# Designing a minibinder against a Saccharopolyspora ferredoxin subunit

A phenylalanine on a short strand marks this site on the 3-phenylpropionate/trans-cinnamate dioxygenase ferredoxin subunit from Saccharopolyspora. Near it lie glutamates and loops rich in proline and histidine.

Target sequence: MFAVCRADELAPGESTRFVADVPIAVFNADGVFYAVDDTCTHQDASLSAGFVEGCFVECPLHAAFFDLRDGKPTCPPAKRALRTHQVLVEGGTVYVQLTPREAAVPLETEGAA

Starting binder, a helical design of 63 residues: SEEFRKFLRLAREVRIRLEYLFKENGVYNGDEDDPEYIKIMNQVKREYPEYFELKEKFLAERQ

Folding the sequences together gives this model.
């Protein structure tokens, strides 16, 4: 589990980025913290450099939107979901529990379980 | 800023509009090589020109 930042250091609409196995983005979306892989699945743009509205992040390079709750793109051009990570806020600190890559959301087929 | 809040409102509208248009036209895997994707994107650019202008402005300001 990673200690990322203090909760009061990341205001609504803001994001921060840390490097684990890959870069991870953490967003404050209307007071709720979300963590996803930072690299847009459409192209190699940094999502922490994009914009947050509601529970969605917009890729800086294209009109590609991802639902921060499950990492899924809302429509083309992005086709693959982002890996999402558990967030815990405890004692005023934001923690992220990484989802292992091989144990992440099923590899686009729900039958792989 | 008031202009950034306007951009965010437009971004929400564009997201919803794109989702609707792609679903209505059966475009689920489209990208920049797909004529139907291009058609939908050109339509949204016509409907929401200020969104695209403001996005470029705010991206430049972040760097």
């Amino acid at each position: 589990m990673f200690a990322v930042c203090r909760a009061d250091e990341l205001a609504p609409g803001e994001s921060t980025r840390f490097v684990a196995d890959v870069p991870i983005a953490v967003f404050n979306a209307d007071g709720v913290f979300y963590a996803v892989d930072d690299t847009c699945t459409h192209q190699d743009a940094s999502l922490s450099a994009g914009f947050v509205e509601g529970c969605f992040v917009e890729c800086p390079l294209h009109a590609a939107f991802f639902d921060l709750r499950d990492g899924k793109p809302t429509c083309p051009p992005a086709k693959r979901a982002l890996r999402t990570h558990q967030v815990l806020v405890e004692g005023g600190t934001v923690y992220v529990q990484l989802t292992p890559r091989e144990a992440a959301v099923p590899l686009e087929t729900e039958g792989a379980a | 800023s008031e202009e950034f809040r306007k951009f965010l409102r437009l971004a929400r509208e564009v997201r919803i509009r794109l989702e609707y248009l792609f679903k209505e036209n059966g475009v689920y895997n489209g990208d920049e090589d797909d004529p139907e994707y291009i058609k939908i994107m050109n339509q949204v650019k016509r409907e929401y020109p200020e969104y695209f202008e403001l996005k470029e402005k705010f991206l430049a300001e972040r760097q």

All structures and outcomes here were computed, and none was measured in a laboratory. Each step altered the incumbent, the best design so far, and was compared with it. Changes always refer to binder residues.

## Step 1: R12N/R15L

Both arginines, on helix 1, formed salt bridges with target E53, and R15 also lay against target F56 and F65. The model suggested that the changes left affinity far lower. L15 kept the aromatic contacts, but N12 only grazed E53 and the salt bridges vanished, probably the main cost. The incumbent stayed.

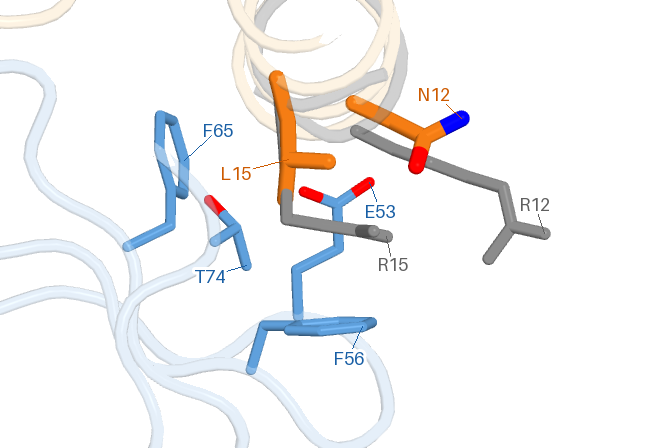
R12N/R15L near target E53, F56, F65 and T74, with old side chains gray, new ones orange and target residues blue. Only one of the repeated predictions is pictured each time, with dashes for its possible hydrogen bonds; the text follows the consensus of the predictions, so the two can differ.

## Step 2: E19M/V27A/G30A/Y51H

Binder E19, on helix 1, brushed target T74 and C75, while loop residues V27 and G30 skimmed target P76. Binder Y51, on helix 3, leaned on and hydrogen-bonded to target E58. The variant was predicted to associate about as readily as the incumbent and was dropped. M19 settled on T74, and H51 retained the hydrogen bond, which may have mattered more than the lost packing.

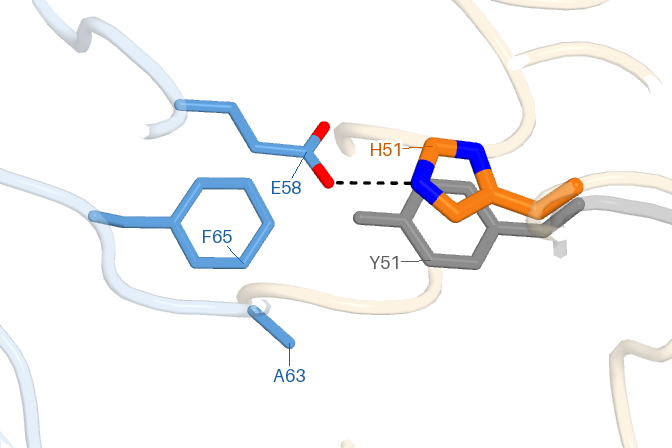
Y51H beside target E58, A63 and F65.

## Step 3: N29E/Y37G/L59W/R62V

Binder N29 hydrogen-bonded to target K79 through backbone, and Y37 on helix 2 covered target P76 and P77. On helix 3, L59 and R62 flanked target F51, with R62 also bonding to the backbone of target A49 and G50. If tested, this variant would be expected to fall far behind the incumbent. It had no reliable modelled placement, so no single change could be blamed, and it was discarded.

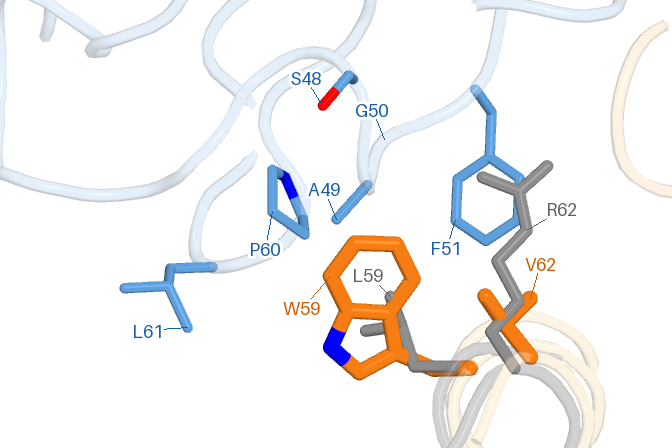
L59W/R62V overlaid on the earlier pose, with target A49, G50, F51 and P60.

## Step 4: G30A/Y51H

Binder G30 lay at the fringe of target P76, P77 and K79, and Y51 met target E58. The model put affinity about where it was. A30 rested on P76, H51 kept the bond to E58, and binder M41 reached target A63. These small additions brought no evident benefit, and the incumbent remained.

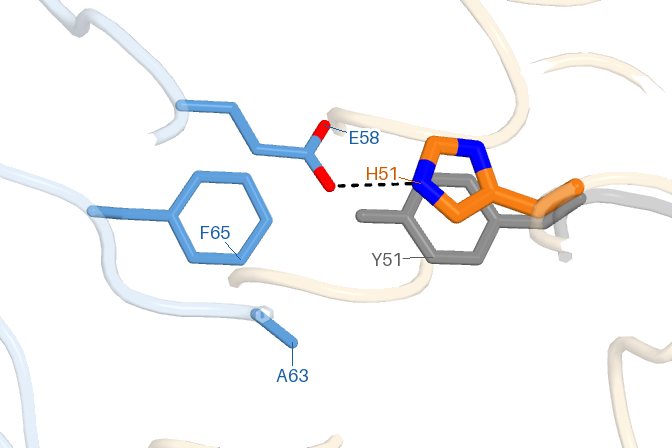
Y51H with target E58, A63 and F65.

## Step 5: R12N/R15Q

These changes replaced the helix 1 arginines paired with target E53. The variant was predicted to associate far less readily and was rejected. N12 still touched E53, and Q15 touched target F56 and F65, but neither carried a charge. Since leucine and glutamine at 15 fared alike alongside N12, the acid probably needed a positive partner, though neither arginine was replaced alone.

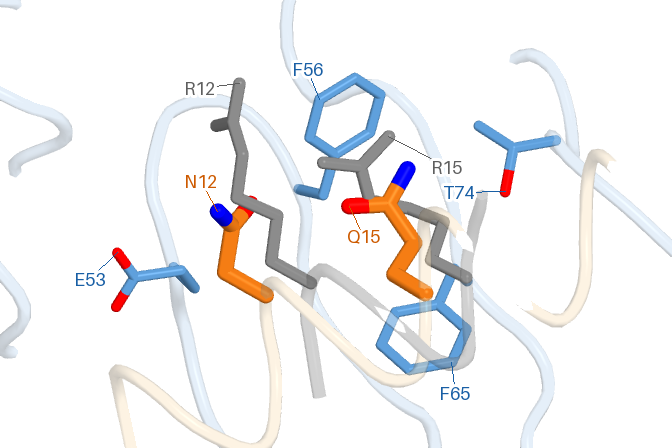
R12N/R15Q near target E53, F56 and F65.

## Step 6: Y51H/E53R

Binder Y51 contacted target E58, whereas the binder's own E53, also on helix 3, had no lasting target contact. In a test, the pair would be expected to come out ahead, and it became the incumbent. H51 held the hydrogen bond, and binder M41 and F52 met target A63. R53 stayed off the interface. Because the earlier Y51H variants were neutral, arginine may have helped indirectly, perhaps by complementing an acidic target, but it was never tried alone.

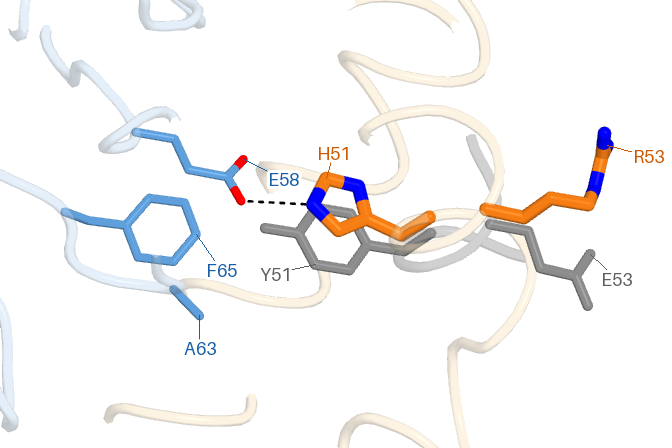
Y51H/E53R, with target E58, A63 and F65 drawn.

## Step 7: Y28L

Binder Y28, in the loop after helix 1, only brushed target P76. The model suggested essentially unchanged affinity. Leucine was equally peripheral, so the ring probably contributed little. Tyrosine was retained.

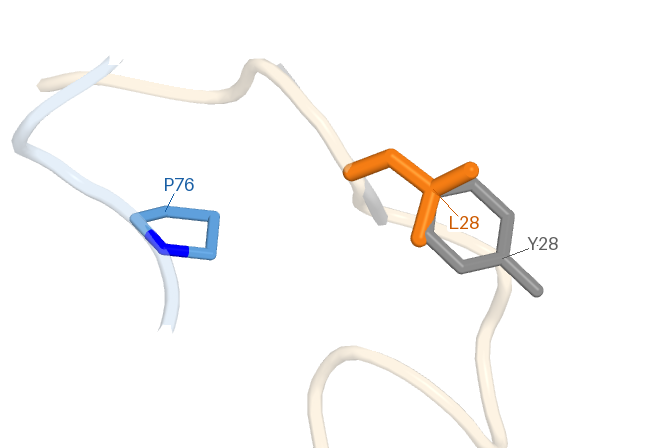
Y28L beside target P76.

## Step 8: F7V/Y37L

Binder F7, on helix 1, lay against target F51, and Y37 spanned target P76 and P77. The variant was predicted to associate less readily and was set aside. V7 still reached F51, but L37 touched only P76, and binder L59 slipped off F51. Smaller side chains probably covered these rings less well, though their separate costs were unknown.

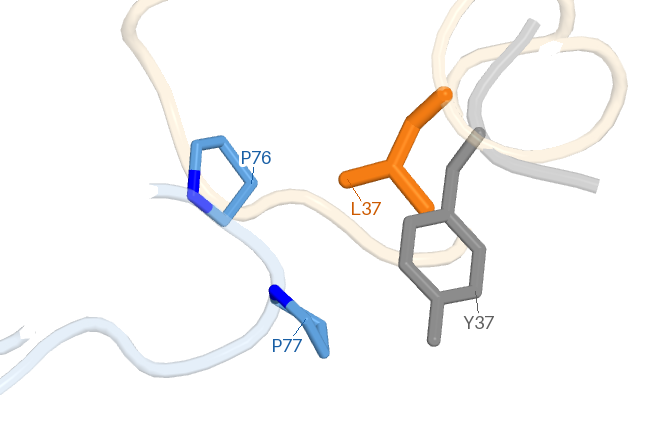
Y37L against target P76 and P77.

## Step 9: A11S

Binder A11, on helix 1, fell just short of firm contact with target E58 and F65. If tested, A11S would be expected to finish about level with the incumbent. Serine hydrogen-bonded to E58, perhaps only repaying the cost of taking its hydroxyl out of water. Alanine stayed.

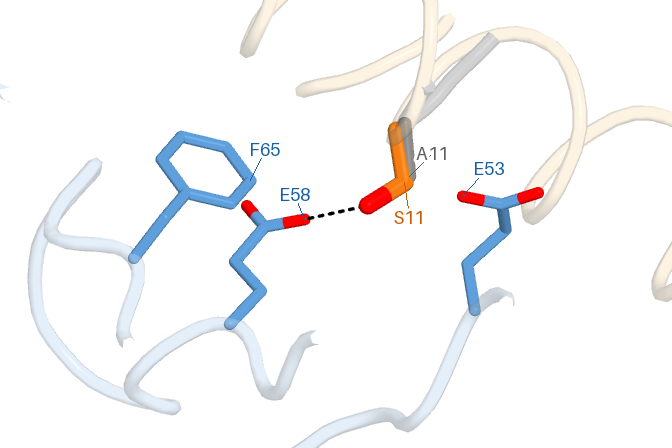
A11S among target E53, E58 and F65.

## Step 10: E32S

Binder loop residue E32 hydrogen-bonded to target H42. The model suggested that the change lowered affinity. Serine scarcely reached H42 or target P77, and binder D31 lost its packing on target K79. A short, neutral side chain seemed a poor partner for the histidine, so the incumbent stood.

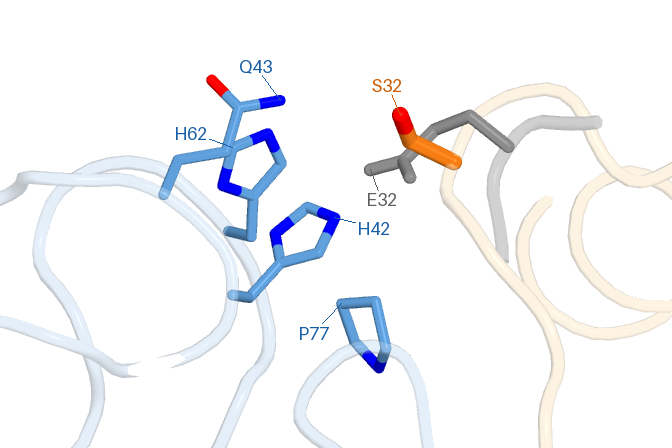
E32S near target H42, Q43, H62 and P77.

## Step 11: F7Y/G30E/D31E/F52Q

Binder F7 touched target F51, G30 skirted the target's proline loop, D31 paired with target K79, and F52 rested on target A63. The variant was predicted to associate less readily and was not kept. Y7 added a hydrogen bond to target E58, E30 bonded to the backbone of target A78 and K79, and E31 preserved the salt bridge. However, binder Q52 and M41 lost touch with A63. The new polar contacts may not have compensated for that nonpolar cover.

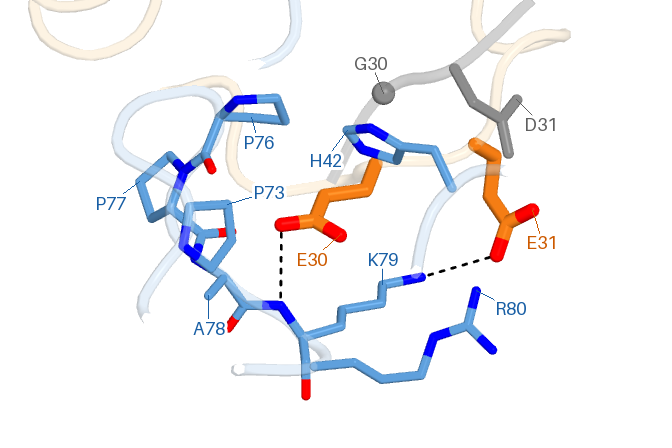
G30E/D31E beside target P76, P77, A78 and K79.

## Step 12: A11I

Binder A11 made only marginal contact with target E58 and F65. In a test, A11I would be expected to beat the incumbent, and it was carried forward. Isoleucine pressed against target F51 and E53. Nonpolar bulk apparently filled space that alanine and serine had left open.

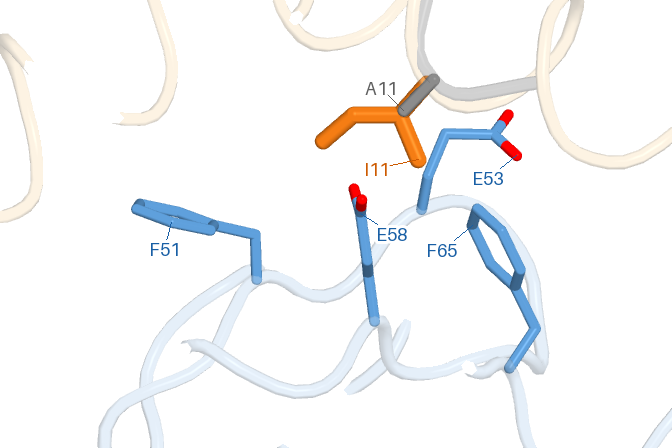
A11I among target F51, E53, E58 and F65.

## Step 13: I11V/F22Y

On helix 1, I11 touched target F51 and E53, and F22 lay over target C75 and P76. The model put affinity lower, so the incumbent remained. Valine kept E53 but lost F51, while tyrosine preserved the phenylalanine's contacts. The shorter reach at 11 was a plausible cause, although a penalty from the new hydroxyl could not be excluded.

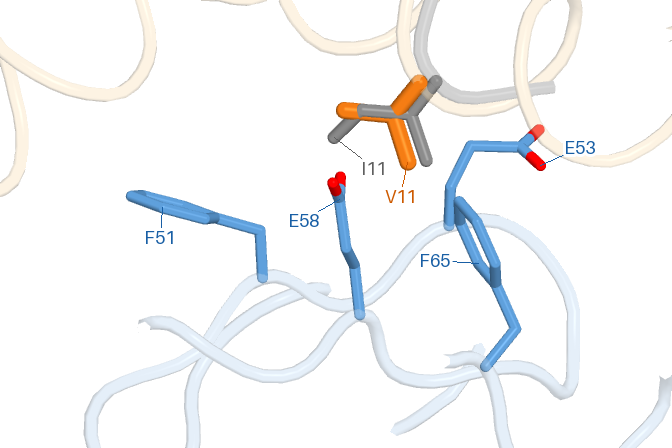
I11V with target F51, E53, E58 and F65.

## Step 14: I16L/E32D/Y37Q/L59K

Binder I16, on helix 1, had no stable target contact. E32 bonded to target H42, Y37 covered target P76 and P77, and L59 lay on target F51 and P60. The variant was predicted to associate more readily and became the incumbent.

L16 stayed off the interface, D32 hydrogen-bonded to target H42 and Q43, and Q37 touched P77. K59 kept leucine's packing and bonded to the backbone of P60, as lysine's long chain and terminal amine allow. Binder E19 gained a hydrogen bond to target T74, and M41 reached P77, while N29 and D31 released target K79. No individual change could be credited.

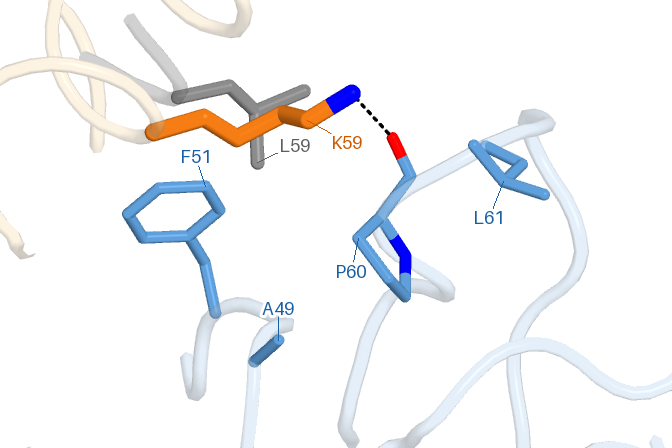
L59K beside target A49, F51, P60 and L61.

## Step 15: F22D

Binder F22 covered target C75 and P76. If tested, F22D would be expected to trail the incumbent by a wide margin. Aspartate touched only P76, and binder F4 and M41 lost target F51 and P77, respectively. Contacts with target K79 returned, but a small charged group probably suited this nonpolar patch badly. Phenylalanine stayed.

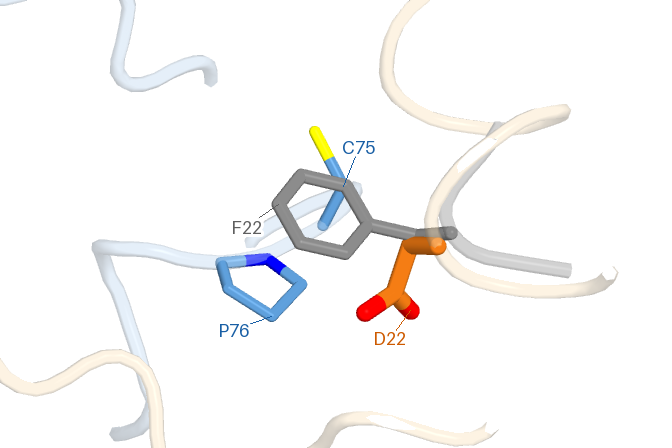
F22D against target C75 and P76.

## Step 16: Q37Y/K59L

Binder Q37 touched target P77, and K59 lay on target F51 and P60, bonding to the latter's backbone. The model suggested that restoring the starting residues left affinity far lower. Y37 regained target P76, but L59 could not make the backbone bond, and binder E19 lost target T74 and C75. At least one of Q37 and K59 therefore seemed important in this background, and both were retained.

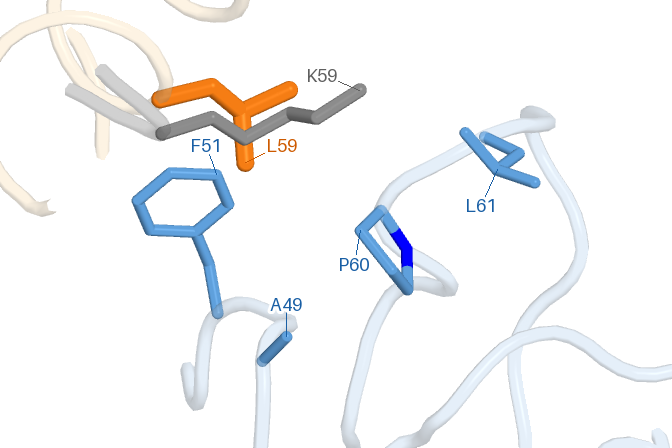
K59L beside target A49, F51, P60 and L61.

## Step 17: E19G

Binder E19 hydrogen-bonded to target T74 and lay against T74 and C75. The variant was predicted to associate far less readily and was rejected. No dependable pose emerged. Glycine removed the side chain and may also have weakened helix 1. The tolerance of methionine in step 2, when this contact was marginal, argued against a simple need for charge.

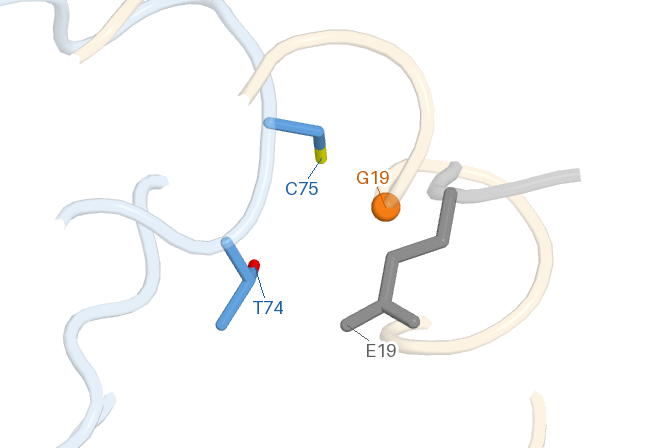
E19G overlaid on the earlier pose, with target T74 and C75.

## The resulting design

The best design came from step 14 and carried A11I/I16L/E32D/Y37Q/Y51H/E53R/L59K. Its interface was modelled with confidence, and its predicted binding was far better than the starting binder's.

Final sequence: SEEFRKFLRLIREVRLRLEYLFKENGVYNGDDDDPEQIKIMNQVKREYPEHFRLKEKFKAERQ

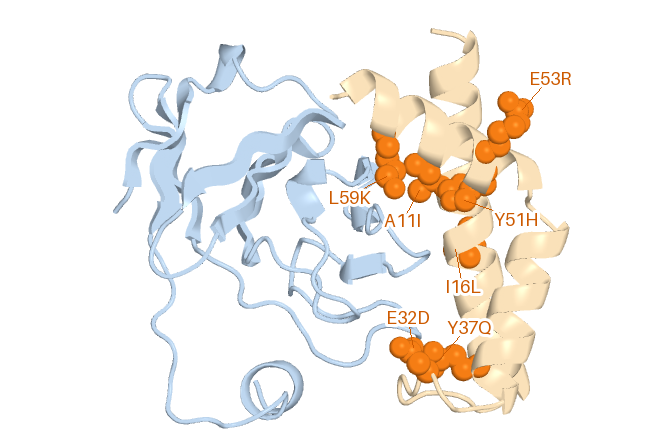
The final complex, with the target pale blue, the binder pale orange and side chains differing from the start as orange spheres.

## What this target wants

The predictions favored a nonpolar surround for target F51, supplied by binder F4, F7 and F58 and the long chains of K55, K59 and R62. They also favored isoleucine at 11, which in the final model touched target E53 and F65. Binder F22 covered target C75 and P76, while L18, M41 and F52 covered target A63.

The favored polar arrangement placed binder R12 and R15 against target E53, and H51 and K55 against target E58. It also included an acid at 32 for target H42, E19 beside target T74, and Q37 together with K59. Basic side chains on helix 3 reached the target's backbone.

The predictions argued against neutralizing both helix 1 arginines, or placing glycine at 19, aspartate at 22 or serine at 32. Extra hydrogen bonds did not reliably help, and contact with target K79 appeared dispensable.